# A nanobody interface with a bacterial PIN-family protein

The target is a bacterial protein of the PIN family, the putative toxin component of a toxin-antitoxin system. Its binding site comprises two helices, the loops that follow them and a short stretch of strand. The binder is a nanobody.

Target sequence: MKVIIDTNVLLSAAWKDKTPEEVVLWILSQDDWEWVVSEDILTEYREVIHREKFGLDSEILDRWETIIRELTTLIDINIDIEFPRDKRDAKFLACALISQADYFITGDKDFSEAKKIINTTVISVSAFKNLVIQK

Starting nanobody: EVQLVESGGGLVQAGGSLRLSCAASGRTFSELIFGWFRQAPGKERTFVARITPKLSIAYYADSVKGRFTISRDNAKNTVYLQMNSLKPEDTAIYYCAAILVDLEIGVDFYWGQGTQVTVSS

Backbone model:
């Protein structure tokens, strides 16, 4: 199973929000699940978690830096694919297409246009916990 | 907590082979992810390989796929890295890591002291 995680879900997990943290840790604990990323996604992850306004403790930052670098699977996105309706999320949708990701864990977003070319299930953090972890 | 001791490093000619070992103690070996990482002089430590605890699924960096094999022996509490077709670019200090993922504790990393691998041209 391959999972893409939205940056806001990562940030919530780093803040130790209960459900986001549980979901991310569960994925990391499963032998046959991969957290997939691209270089663009890693760049966004690192930039966002280091933003001063979020006030993350240095020990927490170092831990999540190590996690996203060492416990993710890097996917090479060498194709220029555009998502005109979803430009802010284009890097995640491109990664979903190329990696054949099973899930994209994000908020309540409508990707009806992108879903015509990707087979990835777009799912909320709470829905993933209730339907995938707890089933 | 977890103590890791690497061995098996050394000097080898390009095209040669080495087998690294990592002896683990202090916590249940079968619960841990194990990995090999390497650090060349003046560079960041980079991922080489990891092996999962329950299904023993192996993941490799692209630069070592088909040349390196990670394995684990739960009876001996030992992780191995078989390195074949070695290149000068493989010269580095190789670190064993143990990684605990726990739903209540979080993620903890345990590192060995490292073993030097030098590949001469």
């Amino acid at each position: 199973m391959k999972v893409i995680i939205d940056t806001n879900v990562l940030l919530s997990a780093a803040w130790k929000d209960k459900t986001p943290e549980e979901v991310v840790l569960w994925i990391l604990s499963q032998d046959d699940w991969e957290w997939v990323v691209s270089e663009d996604i890693l760049t966004e992850y690192r930039e966002v978690i280091h933003r001063e306004k979020f006030g993350l403790d240095s020990e927490i930052l170092d831990r999540w830096e190590t996690i996203i670098r060492e416990l993710t699977t890097l996917i090479d996105i060498n194709i220029d694919i555009e998502f005109p309706r979803d430009k802010r999320d284009a890097k995640f949708l491109a990664c979903a297409l190329i990696s054949q990701a099973d899930y994209f864990i994000t908020g309540d977003k409508d990707f009806s246009e992108a879903k015509k070319i990707i087979n990835t299930t777009v799912i909320s953090v709470s829905a993933f916990k209730n339907l995938v972890i707890q089933k | 907590e977890v103590q890791l001791v690497e061995s098996g490093g050394g000097l080898v000619q390009a095209g040669g082979s080495l087998r690294l070992s990592c002896a683990a103690s202090g916590r249940t070996f079968s619960e841990l992810i194990f990995g090999w990482f390497r650090q060349a002089p003046g560079k960041e430590r980079t991922f080489v390989a990891r092996i999962t605890p329950k299904l023993s699924i192996a993941y490799y960096a692209d630069s070592v796929k088909g040349r390196f094999t990670i394995s684990r022996d739960n009876a001996k509490n030992t992780v191995y890295l078989q390195m074949n077709s070695l290149k000068p670019e493989d010269t580095a200090i190789y670190y064993c890591a143990a990684i605990l993922v726990d739903l209540e504790i979080g993620v903890d990393f345990y590192w060995g002291q490292g073993t030097q691998v030098t590949v001469s041209s």

Numbering is sequential along each chain and follows no antibody convention. All structures and binding effects described here are computed estimates that would need to be confirmed by experiment.

Initially, the binder's CDR2 meets the target around D31, D32 and E34, and also reaches E70 and L71. CDR3 covers the helical face, including target L25, W26 and I67. Every substitution is made in the binder, and each variant is built from, and compared with, the best design so far.

## The strand edge and the helical face

With Y59->R in CDR2, affinity for the target will probably stay about the same. The tyrosine hydrogen-bonds to the backbone of target D31 and packs against E34. Arginine keeps the packing and trades the hydrogen bond for a salt bridge with E34, while binder L103 loses contact with target W26. These changes appear to cancel, and Y59 stays.

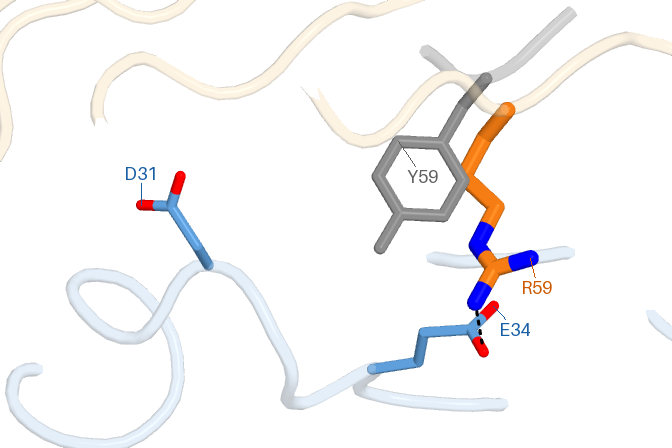
Y59->R beside target D31 and E34, with the old side chain gray, the new one orange and target residues blue. These views use one predicted model apiece and draw its polar contacts as dashes; the description keeps to bonds found in a majority of the models.

The predicted change in binding for L103->M in CDR3 is an increase. Leucine rests on target L25 and W26, whereas methionine rests on E22 and L25, and the backbone of binder V107 gains a hydrogen bond to target R63. A longer, unbranched side chain may settle more easily along this helix. M103 is carried forward.

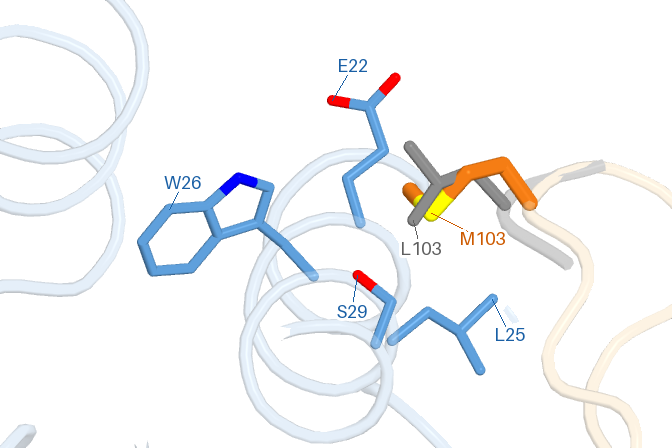
L103->M with target E22, L25, W26 and S29.

The expected outcome of I99->Y together with I105->Y, both in CDR3, is a gain in binding. Isoleucine 99 touches only target L71; tyrosine keeps that contact, packs against E70 and hydrogen-bonds to it. Position 105 has no steady contact before or after. Binder R50 gains a hydrogen bond to the backbone of target T72, and binder F109 exchanges target L71 for R63. The contacts point to Y99, although this variant cannot separate the substitutions. Both are kept.

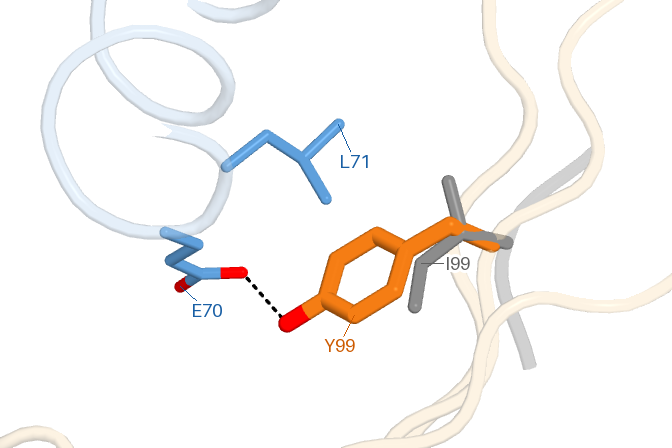
I99->Y with target E70 and L71.

In the modelled complex, the Y59->P variant binds far less favorably than the best design so far, and no reliable pose emerges. Proline cannot reproduce tyrosine's reach to target D31 and E34, and it may also distort the CDR2 backbone. Y59 is retained.

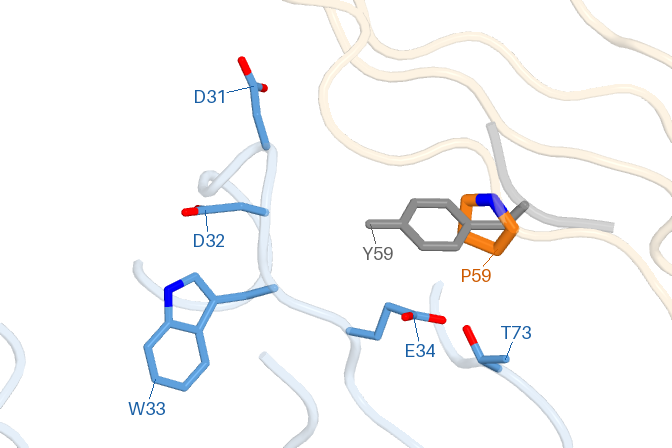
Y59->P with target D31, D32, W33, E34 and T73.

## CDR1 and the CDR3 contacts

Following E31->D in the binder's CDR1, affinity is expected to hold roughly steady. Neither side chain makes a lasting contact with the target, so shortening it while keeping its charge probably matters little. The substitution is not adopted.

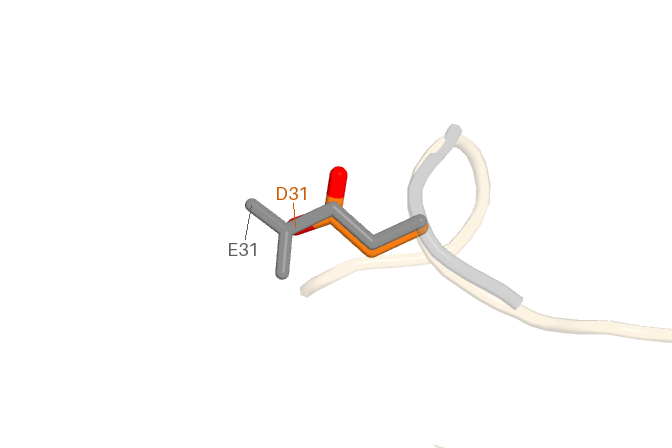
E31->D in the binder, with no target residue close enough to be drawn.

For Y99->D, the computed change in binding is a large decrease. The tyrosine engages target E70 and L71, but with aspartate the complex cannot be placed with confidence. A short, acidic side chain would cover little of L71 and would likely repel E70. Y99 stays.

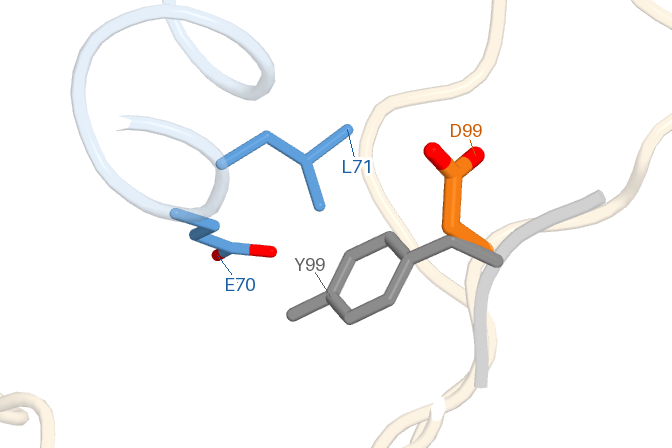
Y99->D, laid onto the earlier design's pose, with target E70 and L71.

The predicted result of reverting both Y99->I and M103->L is a loss of binding. Isoleucine keeps target L71 but gives up E70. Methionine, which in the best design so far spans target E22, L25 and W26, yields to a leucine touching only L25. Binder F109 also returns from target R63 to L71. Either reversion could contribute, and neither is kept.

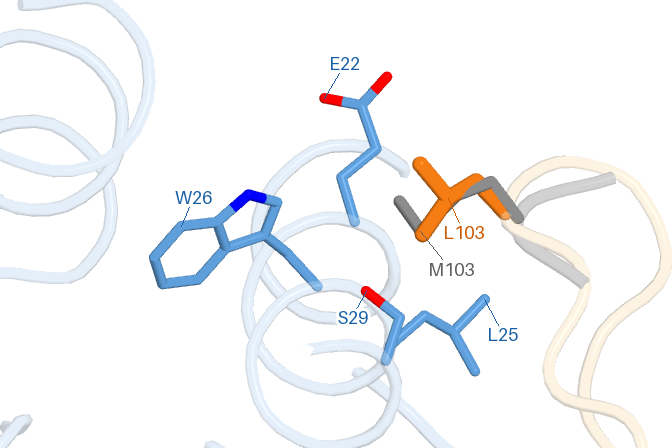
M103->L with target E22, L25, W26 and S29.

## Loop backbones and the contact with target E70

Modelled with the target, the variant combining P53->S in CDR2 and D102->E in CDR3 binds far less favorably. Proline packs against target D31, whereas serine hydrogen-bonds to it through both backbone and side chain. Position 102 only grazes target L25 in either form. The contacts do not explain the loss. Proline's rigidity may help shape CDR2, but its effect is not isolated, and both substitutions are dropped.

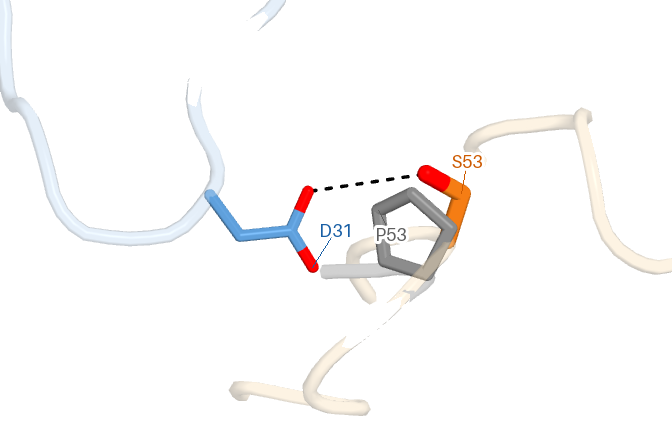
P53->S with target D31.

With G106->A in CDR3, affinity will probably fall. Glycine scarcely reaches target L25, while alanine packs against it, and binder V101 and V107 gain contacts with target L25 and L71, respectively. However, binder R50 loses its hydrogen bond to the target T72 backbone, and binder M103 leaves target W26. The added methyl group may displace the loop at a cost that exceeds the new packing. G106 remains.

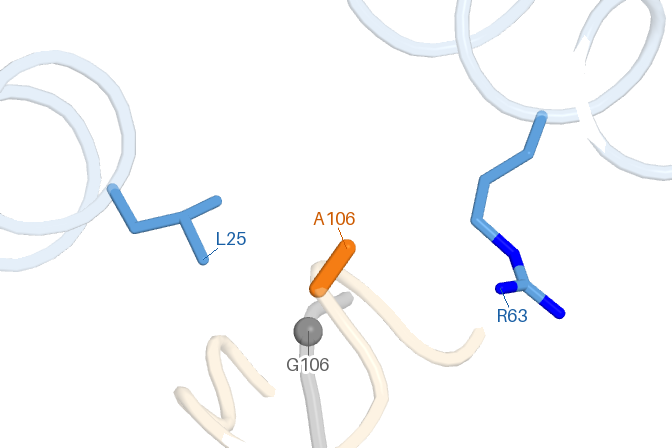
G106->A with target L25 and R63.

The predicted change for Y99->I alone is a decrease in binding. The hydrogen bond and packing with target E70 disappear, leaving only L71, and binder F109 again moves from target R63 to L71. Because M103 and Y105 are unchanged, this variant isolates the advantage of tyrosine over isoleucine at position 99. The tyrosine is retained.

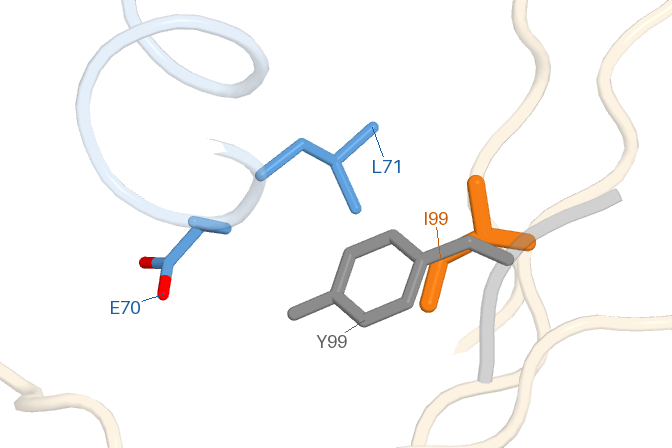
Y99->I with target E70 and L71.

The computed outcome of Y99->R is a large loss of binding, with no dependable pose. Arginine could in principle pair with target E70, yet it fails to replace the tyrosine's contacts with E70 and L71. Together with the aspartate and isoleucine variants, this suggests a preference for a neutral ring carrying a hydrogen-bond donor. Y99 is kept.

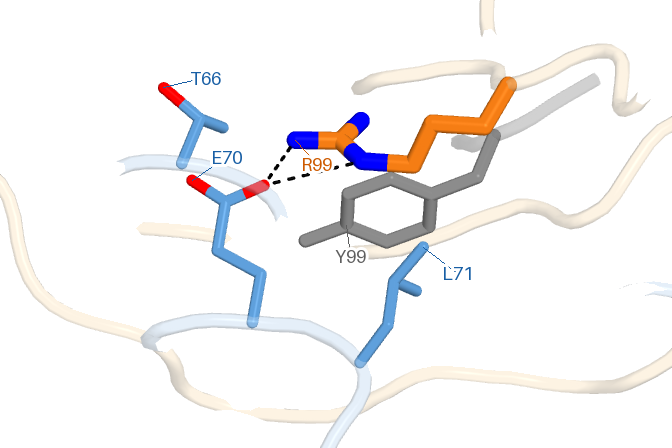
Y99->R with target T66, E70 and L71.

## CDR2 against the target's loops

In the model, the variant with T52->F and Y59->N binds far less favorably than the best design so far, and its pose is unresolved. Both original residues hydrogen-bond to target D31, with T52 also packing on D31 and Y59 on E34. Phenylalanine has no hydroxyl, and asparagine may be too short to replace tyrosine. Their effects cannot be separated, and neither is adopted.

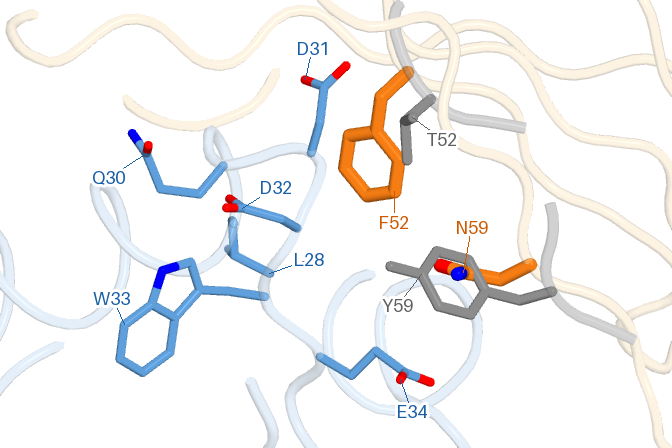
Y59->N and T52->F with target L28, Q30, D31, D32, W33 and E34.

With R50->K and L55->F together, affinity is likely to drop sharply. Arginine packs against target L71 and hydrogen-bonds to T73 and the T72 backbone, whereas lysine only brushes E70 and L71. Phenylalanine preserves leucine's packing and backbone hydrogen bond with target D31, and binder F109 loses target R63. The contacts implicate R50, whose branched guanidinium group can bridge partners that lysine may not reach, but it is not tested alone. Both substitutions are discarded.

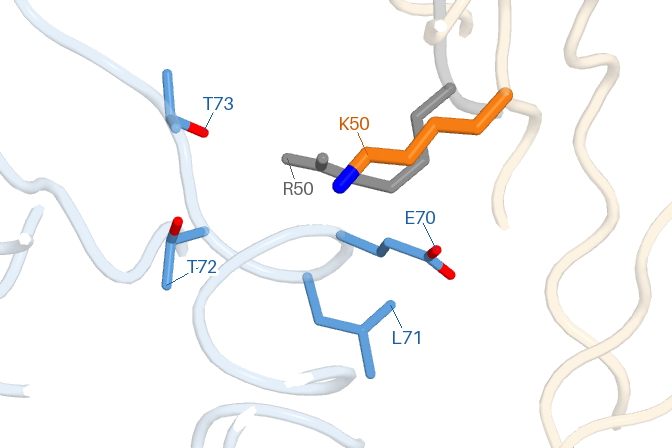
R50->K with target E70, L71, T72 and T73.

For T52->Y, the predicted change in binding is an increase. Threonine's hydrogen bond to target D31 is lost, but tyrosine packs across both Q30 and D31, and binder V101 gains contact with target L25. Broader coverage apparently outweighs the bond. Since a ring fits here, the earlier loss with T52->F and Y59->N may stem from the asparagine, although tyrosine's hydroxyl could also matter. Y52 is carried forward.

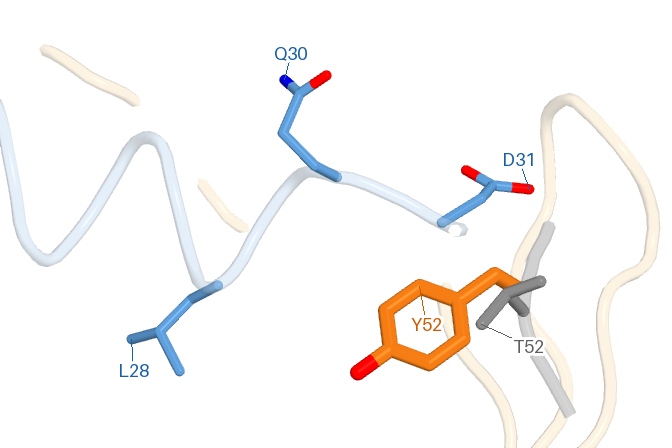
T52->Y with target L28, Q30 and D31.

## CDR3 beside target L25

The expected outcome of V101->H is a large loss of binding. Valine nestles against target L25, L28 and S29, whereas histidine yields no credible pose. A bulkier, polar ring probably fits poorly in this mostly hydrophobic patch. V101 stays.

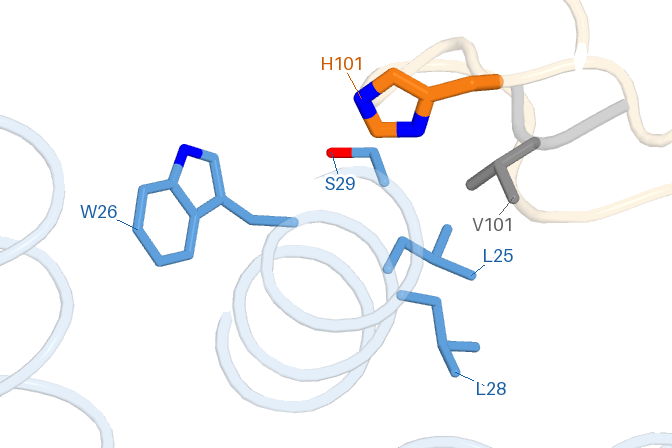
V101->H with target L25, W26, L28 and S29.

In the computed complex, the D102->Q variant binds about as favorably as the best design so far. Both side chains merely skim target L25, so the charge seems to matter little. This tolerance hints, without proof, that P53->S drives the loss seen when it is paired with D102->E. D102 is retained.

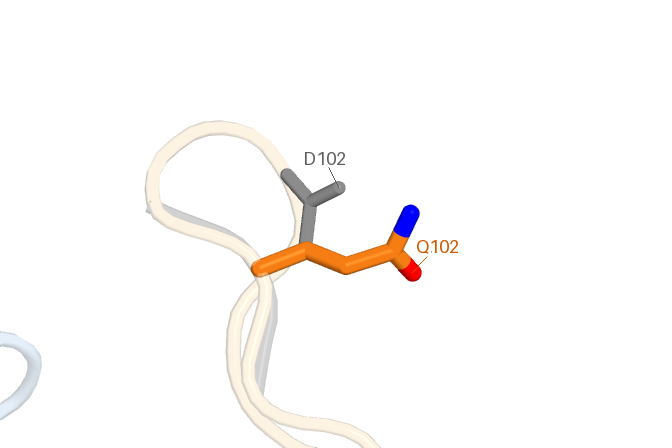
D102->Q, with no target residue close enough to be drawn.

## What the target asks of a binder

The best design overall carries T52->Y, I99->Y, L103->M and I105->Y. It is predicted to bind far better than the starting nanobody, with a confidently modelled interface.

Final nanobody: EVQLVESGGGLVQAGGSLRLSCAASGRTFSELIFGWFRQAPGKERTFVARIYPKLSIAYYADSVKGRFTISRDNAKNTVYLQMNSLKPEDTAIYYCAAYLVDMEYGVDFYWGQGTQVTVSS

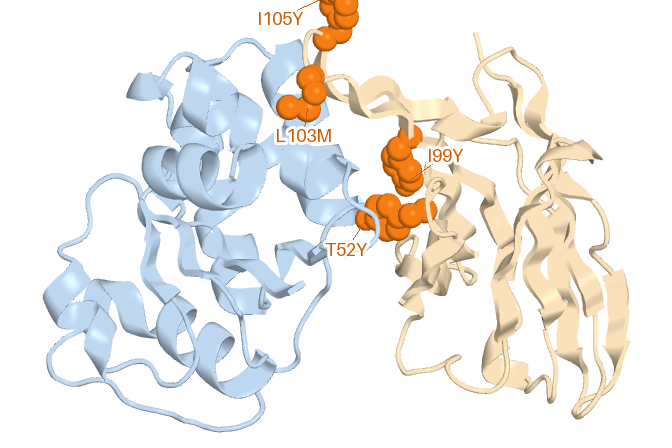
The final complex, with the target pale blue, the binder pale orange and side chains that differ from the start as orange spheres.

On the helical face, the predictions favor tyrosine at binder position 99 to engage target E70 and L71, a compact hydrophobic valine at 101 against L25, L28 and S29, and flexible methionine at 103 along E22, L25 and W26. Glycine is preferred to alanine at 106. Binder V107 and F109 cover target I67, while framework F37 and W111 pack against E70, although none of these four is varied.

In CDR2, the predictions favor tyrosine at 52 over target Q30 and D31, and a long side chain at 59, either tyrosine or arginine, that reaches E34. The backbone of binder K54, L55 and S56 hydrogen-bonds to target D31. R50 and P53 appear worth preserving, though the evidence comes from paired substitutions. Binder positions 31 and 102 tolerate the changes tried singly, and Y105 has no demonstrated role.

The predictions disfavor aspartate or arginine at 99, histidine at 101 and proline at 59. Although the site is rich in acidic residues, neither arginine introduced improves computed binding, so shape and packing appear to be better guides than charge alone.